# Side-chain swaps in a minibinder against Holliday junction resolvase

This site on Holliday junction resolvase poses a problem of mixed chemistry. A binder has to cover hydrophobic side chains on a set of strands while accommodating the exposed backbone groups, lysines and arginine around them. The starting design is a helical minibinder of 63 residues.

Target sequence: MTARYERELKKLLEQHGFFVIRSAGSLSLDLIAIKNGKTLLIEQKTVHSDVFYTVRKKEQFDLNRDLYHEKGLNVIYAVKFVGKAKSLEDSWRFFKIDYGAPGYPILRYENGKKIEEVIQL

Starting binder: MRRMSERDVRRFYDYLQRQLEDDPEERRRLLRAAARYRNGEITPDEYFLILLRILLRFQAKQQ

A model of the two together, with the target as the first chain:
């Protein structure tokens, strides 16, 4: 993961009215974004294709699953799909994860929510 | 790469202190957590989770 894409995401979220904080180092999640009485707990990933396989970062995904089961925290994934879209903003997709389901989901560009819709997750 | 800094911890605390102005119970929890963190009684990760839980409880009350 490169710091430039996390900084890019933070800037985009701030432009959409979120107050954004980087999270603690031992938690897998990267950012907390707060707007209109809601909090998004965000794990950021970067891929150079149109798909992210969460199993490739199994240890991080398992920590997020544990956060859900042990603490009731729902970590969403924000994936930068490098080269997928014409705009910097539209290259980002957001995914709500069903941590109760078995396995490691596959996060596809076409199935993700745009940043304008992320508050609805 | 550094994921969380003392600046981020300060920003989170300051944000919560402002949000909790009219919630004395959560404000007391915030102050207690900050004191425990300052005294080395809890780790930065434990402190962050306490602050996050305070935030989420406060937000639930506003629903």
């Amino acid at each position: 993961m490169t710091a430039r894409y996390e900084r890019e995401l933070k800037k985009l979220l701030e432009q959409h009215g979120f107050f954004v904080i980087r999270s603690a180092g031992s938690l897998s999640l990267d950012l907390i974004a707060i707007k209109n009485g809601k909090t998004l707990l965000i794990e950021q990933k970067t891929v150079h294709s149109d798909v992210f396989y969460t199993v490739r970062k199994k240890e991080q995904f398992d920590l997020n699953r544990d956060l859900y089961h042990e603490k009731g925290l729902n970590v969403i994934y924000a994936v930068k799909f490098v080269g997928k879209a014409k705009s910097l903003e539209d290259s980002w997709r957001f995914f709500k994860i069903d941590y109760g389901a078995p396995g490691y989901p596959i996060l596809r560009y076409e199935n993700g929510k745009k940043i304008e819709e992320v508050i609805q997750l | 790469m550094r994921r969380m800094s003392e600046r981020d911890v300060r920003r989170f605390y300051d944000y919560l202190q402002r949000q909790l102005e009219d919630d004395p119970e959560e404000r007391r929890r915030l102050l207690r957590a900050a004191a425990r963190y300052r005294n080395g009684e809890i780790t930065p990760d434990e402190y962050f989770l306490i602050l996050l839980r305070i935030l989420l409880r406060f937000q639930a009350k506003q629903q």

At the start, binder helix 1 lays F12 on target I21 and I32, and Y15 on target F19 and I34. Along helix 3, binder F48, L49, L52 and L55 cover further hydrophobic surface, and Q59 hydrogen-bonds to target T39.

All structures here are computed, and every effect on binding is a judgment drawn from the modelled interface, with nothing measured. Each mutant carries swaps in the binder and is compared with the reference, the best design so far.

## L49V+L56V

Predicted binding verdict for L49V+L56V: much worse. Both swaps shorten leucines on helix 3. V49 still rests on target L27, but V56 only grazes target L73, and binder L52 loses target L41. Valine's shorter reach and lower helix propensity may both contribute.

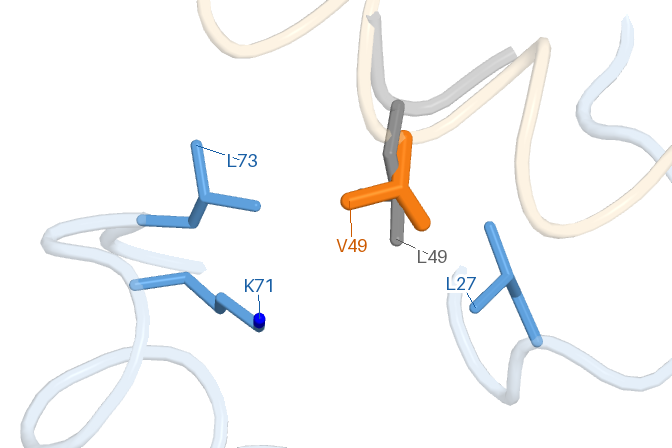
L49V beside target L27, K71 and L73, with the old side chain gray, the new one orange and target residues blue. Only one of the repeated predictions is pictured each time, with dashes for its possible hydrogen bonds; some don't hold up in repeat predictions, and the text doesn't count them.

## Q59H+Q63L

Predicted binding with Q59H+Q63L worsens sharply. H59 keeps a hydrogen bond to target T39 and adds one to the target G37 backbone, but gives up glutamine's packing on target K38. Binder position 63, in the tail, has no lasting contact either way. These modest changes do not readily explain so large a drop.

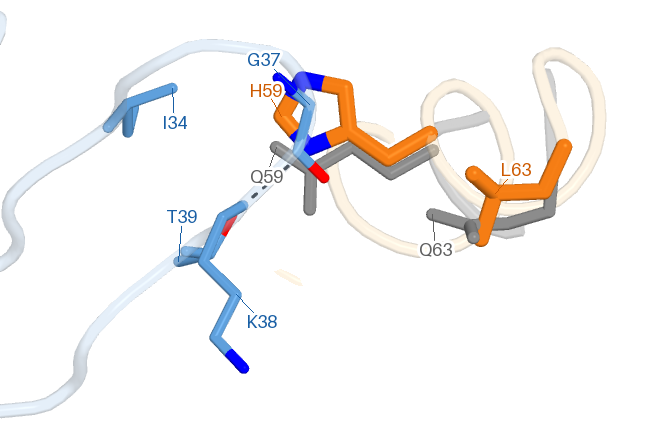
Q59H and Q63L, with target I34, G37, K38 and T39.

## L49Y+L56F

The L49Y+L56F mutant is expected to lose affinity. Y49 trades target L27 for K71, and F56 settles onto target T39 and L73, which leucine only brushed. Binder R53 also moves clear of the like charge on target K71. These contacts look favorable and leave the loss unexplained.

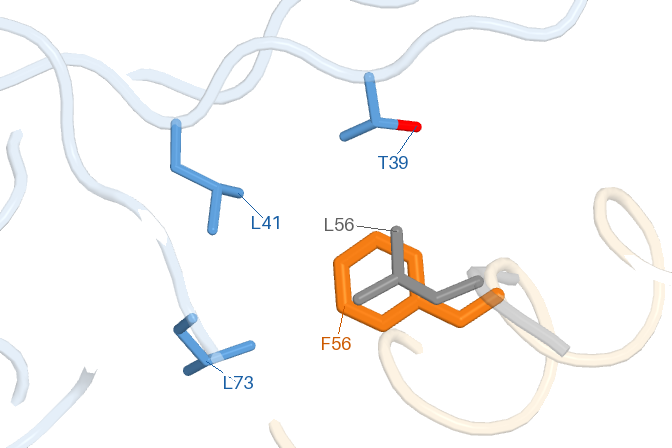
L56F with target T39, L41 and L73.

## D8P+F48Q+L56Q

The computed affinity of D8P+F48Q+L56Q decreases, and the pose shifts. P8, in helix 1, still lies against target R22. Q48 hydrogen-bonds to target S23 and the A24 backbone but loses target L27, while Q56 skims target G72 and L73. The new bonds may not repay the lost hydrophobic cover, and proline could also strain the helix.

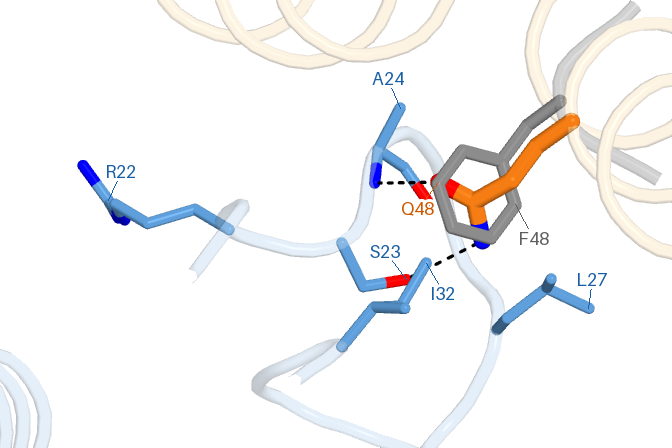
F48Q among target R22, S23, A24, L27 and I32.

## M1L+Q59W

For M1L+Q59W, the predicted verdict is much weaker binding. Binder position 1 stays off the target. W59 lies against target I34 and G37, abandoning K38 and the hydrogen bond to T39, and binder L55 also loses target T39. A bulky ring seems a poor replacement for a flexible polar side chain here.

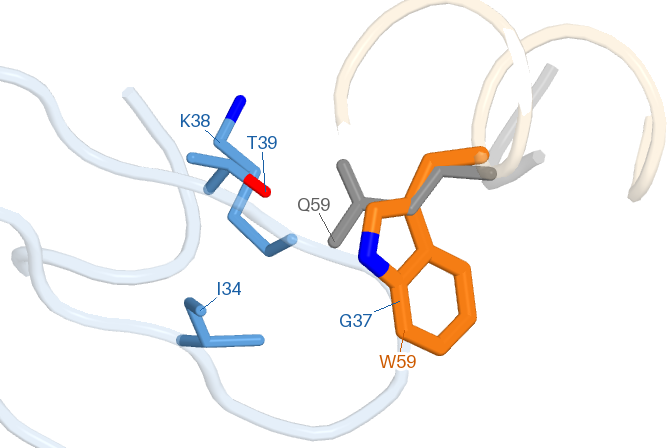
Q59W with target I34, G37, K38 and T39.

## Y15F+L49Y

Modelled binding with Y15F+L49Y improves. F15 sheds a hydroxyl and keeps target F19 and I34, plausibly a better match for these nonpolar partners. Y49 again moves from target L27 to K71, where a ring can lie along the lysine's hydrocarbon stem, and binder R53 gains a hydrogen bond to that lysine's backbone. L49Y has now appeared in both a loss and a gain, so its own share is uncertain. Both swaps enter the reference.

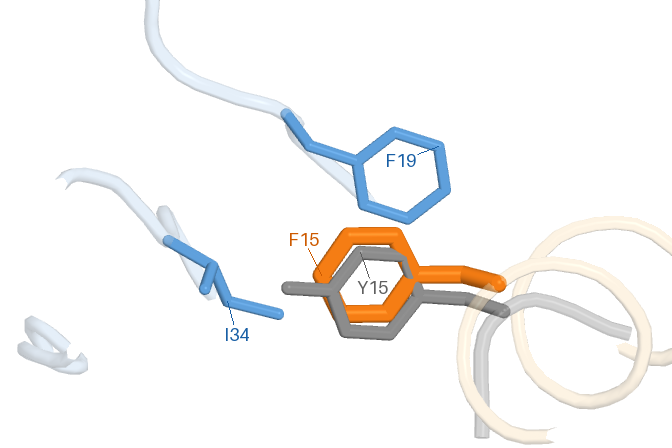
Y15F against target F19 and I34.

## S5V+F48I

The S5V+F48I mutant is predicted to keep about the same affinity. In the binder's opening loop, V5 replaces a hydrogen bond to target R22 with packing on target A24. I48 only grazes target S23 and I32, but binder Y49 now reaches target L27 and binder L52 reaches target L41, perhaps compensating for the missing ring. The reference stays unchanged.

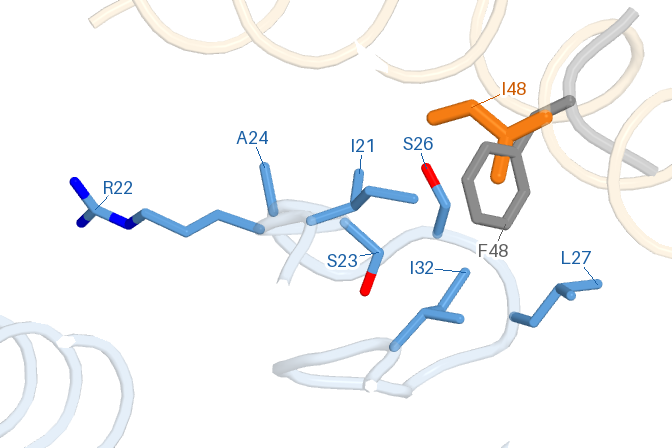
F48I with target I21, R22, S23, A24, S26, L27 and I32.

## L55F+Q59T

The predicted affinity of L55F+Q59T falls steeply. Binder L55 had covered target I34 and T39, with Q59 beside it on target G37, K38 and T39. The mutant cannot be placed reliably, so crowding by phenylalanine and threonine's short reach remain guesses.

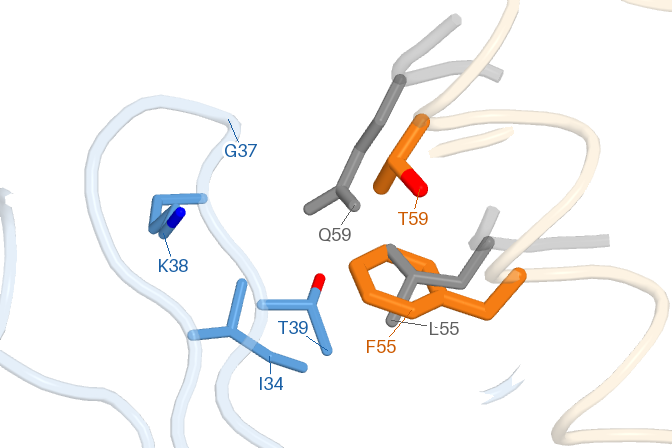
Q59T and L55F, with target I34, G37, K38 and T39.

## F15M+L56I

The computed verdict on F15M+L56I is worse binding. M15 holds target F19 but loses I34, and I56 leaves target T39 to brush L73. Both side chains remain hydrophobic, which suggests that shape matters as well.

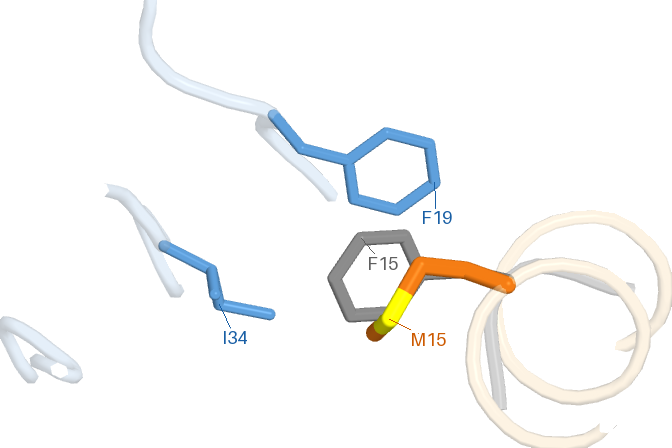
F15M beside target F19 and I34.

## F48H+L52W

Predicted binding with F48H+L52W worsens greatly, and no dependable pose emerges. Binder F48 had covered target S23, A24, L27 and I32, while L52 lightly touched target L27, I32, L41 and L73. Histidine's polarity or tryptophan's bulk could disrupt this largely hydrophobic center.

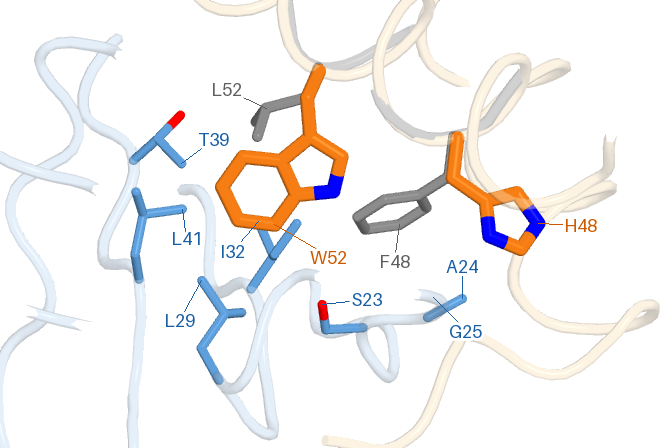
L52W and F48H laid onto the earlier design's pose, with target S23, A24, G25, L29, I32, T39 and L41.

## M4R+Q19E+Q59E

The M4R+Q19E+Q59E mutant is expected to roughly match the reference in affinity. R4 gives up packing on target A24, binder R2 loses its salt bridge to target E6, and binder position 19 stays out of contact. E59, nearly glutamine's shape, preserves the packing on target G37 and K38 and the hydrogen bond to T39. None of these swaps is kept.

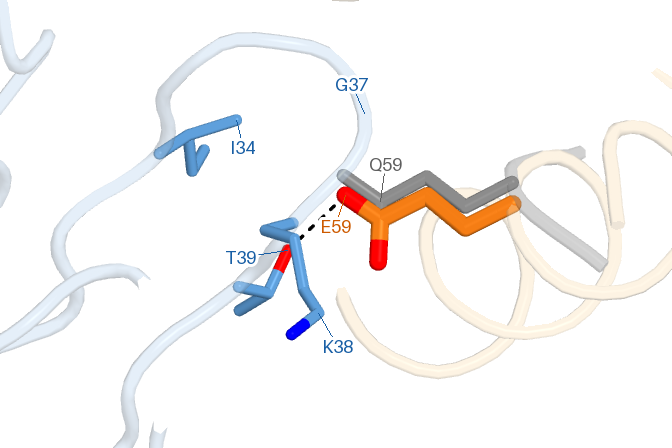
Q59E with target I34, G37, K38 and T39.

## M4R+R27A+L55A

The modelled affinity of M4R+R27A+L55A decreases. R4 leaves target A24 and sits near target R22, a like charge, while binder R2 loses its bonds to target E6 and G25. A55 scarcely reaches target I34 and T39, and binder position 27, on helix 2, makes no lasting contact. Repulsion and thinner packing are both plausible costs.

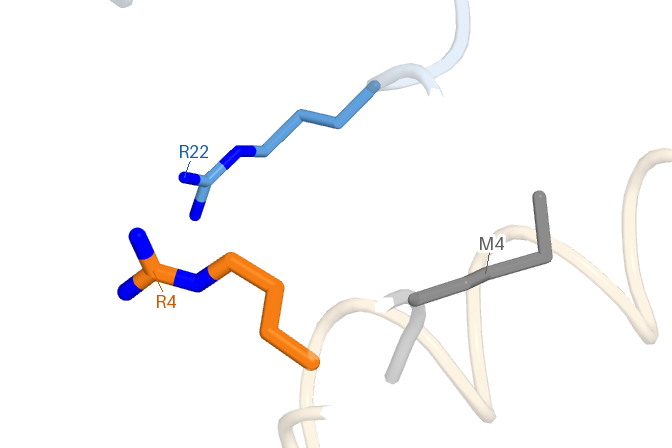
M4R near target R22, with the old binder laid onto the new pose.

## F48I+R53M+L55A

Predicted verdict for F48I+R53M+L55A: binding is far worse. I48 loses steady contact, M53 cannot supply arginine's hydrogen bond to the target K71 backbone, and A55 only brushes target I34 and T39. F48I was tolerated alongside S5V, so weakening several parts of helix 3 together may be the trouble.

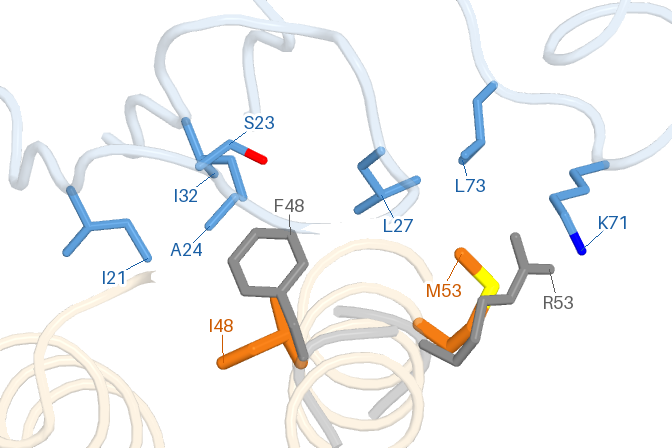
F48I and R53M, with target I21, S23, A24, L27, I32, K71 and L73.

## R53E+L55A

Computed binding with R53E+L55A worsens. Glutamate might seem a natural partner for target K71, yet E53 makes no stable contact and forfeits arginine's bond to that residue's backbone. A55 again falls short of packing on target I34 and T39. Both mutants lacking R53 fare badly, although both also carry L55A.

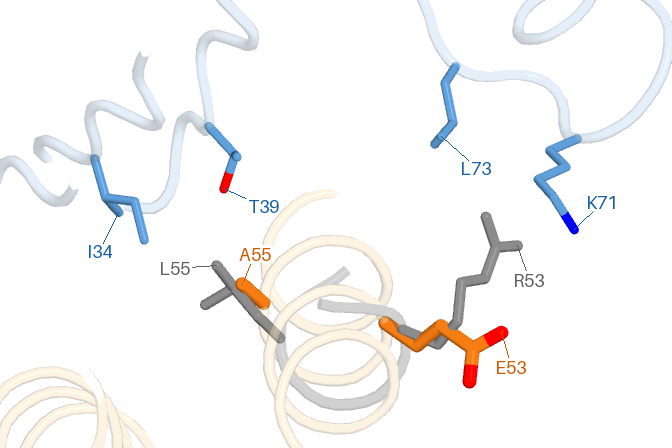
L55A and R53E, with target I34, T39, K71 and L73.

## Q19E+Q59E

The Q19E+Q59E mutant should, by prediction, hold about the same affinity. Binder E19 stays off the target, and E59 reproduces glutamine's contacts with target G37, K38 and T39 without forming a salt bridge. The similar result with M4R added suggests that M4R costs little in this setting. The reference stands.

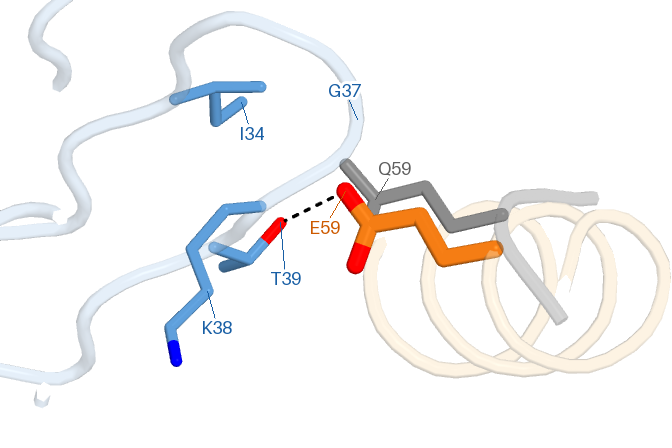
Q59E beside target I34, G37, K38 and T39.

## M1Q+D45N+Q59I

The predicted affinity of M1Q+D45N+Q59I drops sharply, and the binder adopts a different pose. Q1 loses methionine's packing on target G25 and S26, and N45 loses aspartate's hydrogen bond to the target G25 backbone. I59 lies on target T39 and L73, with no side-chain group able to hydrogen-bond. Losing polar anchors at both ends of helix 3 may explain the move.

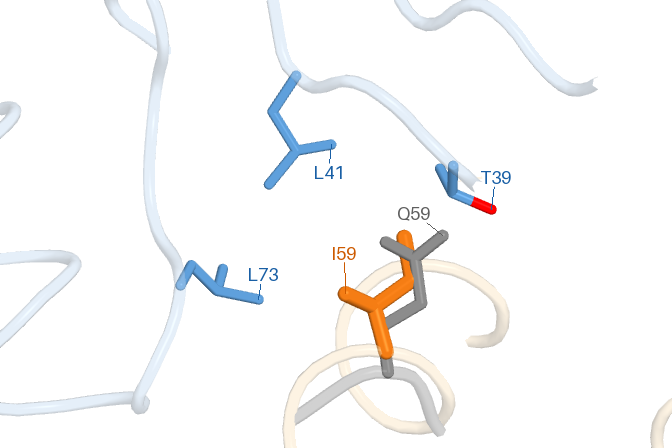
Q59I with target T39, L41 and L73, the old binder laid onto the new pose.

## Q17R+L55A+Q59E

The modelled verdict on Q17R+L55A+Q59E is improved binding. R17, on helix 1, makes no lasting target contact, and A55 only skims target I34, G37 and T39. E59 now forms a salt bridge with target K38 and hydrogen-bonds to the target T39 backbone. Binder L52 gains target L41, and binder F58 gains target G37.

Other mutants with L55A lost ground and others with Q59E stayed level. The smaller side chain may let glutamate sit more favorably, though a contribution from Q17R cannot be excluded. All three swaps join the reference.

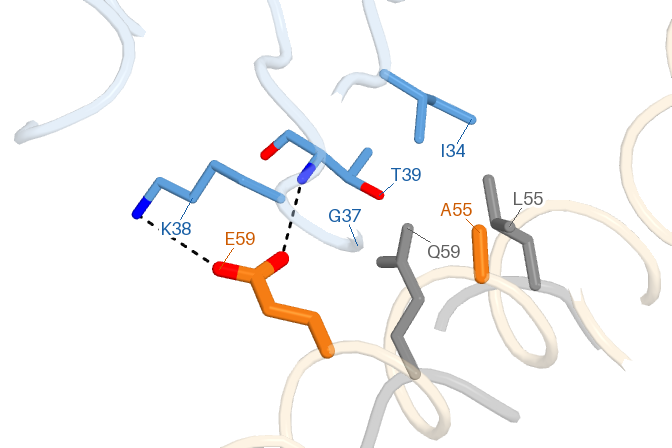
Q59E and L55A, with target I34, G37, K38 and T39.

## R3N+R11N+E59G

Predicted binding with R3N+R11N+E59G worsens. N3 loses a glancing contact with target A24. N11 keeps target F19 and removes a like charge near target K10, but loses the hydrogen bond to the target V20 backbone. G59 gives up both the salt bridge to target K38 and the bond to T39. The lost polar contacts probably outweigh any relief from repulsion.

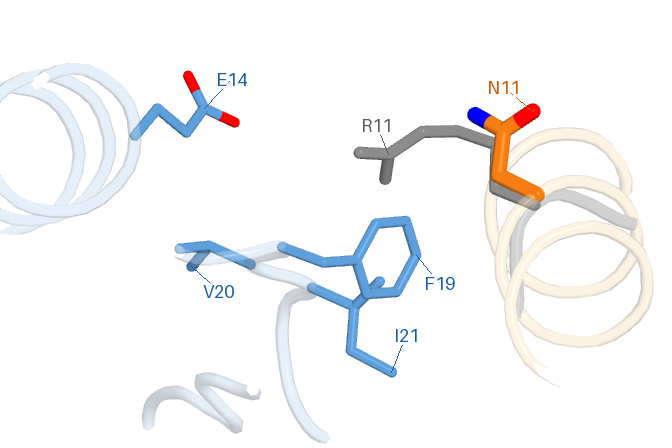
R11N with target E14, F19, V20 and I21.

## What this target wants from a binder

The best design overall is Y15F+Q17R+L49Y+L55A+Q59E. It has a confidently modelled interface and is predicted to bind better than the start.

Final binder: MRRMSERDVRRFYDFLRRQLEDDPEERRRLLRAAARYRNGEITPDEYFYILLRIALRFEAKQQ

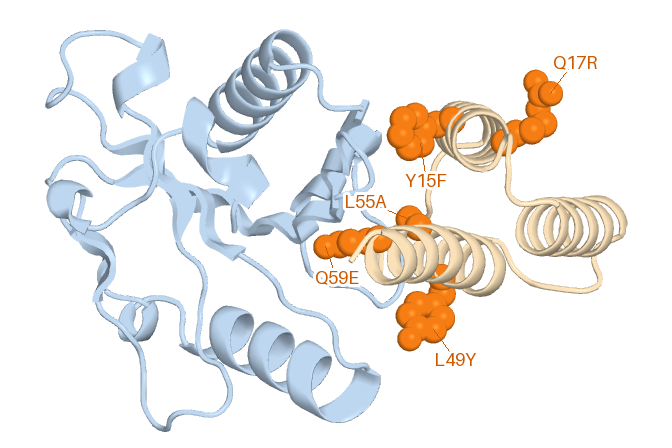
The final complex, with the target pale blue, the binder pale orange and side chains that differ from the start as orange spheres.

The predictions favor a hydrophobic center with well-matched shapes. Binder F12 covers target I21, F15 spans target F19 and I34, F48 covers target L27 and I32, and leucines 52 and 56 meet target L41, L73 and T39. Mutants with polar residues at binder 48, tryptophan at 52 or any tested replacement at 56 are all predicted to bind worse, although each carries other swaps too.

At the rim, the models favor long side chains that reach the target's backbone: binder R11 to target V20, and binder R53 to target K71, on which binder Y49 also rests. Both arginines persist despite nearby lysines, so charge alone is a poor guide.

Binder position 59 appears to need a flexible polar side chain that lies along target G37 and K38 and bonds to T39. Glutamine serves, and glutamate does best in the company of A55 and R17. The predictions argue against rings, beta-branched residues or glycine at 59, and against assuming that alanine at 55 helps on its own.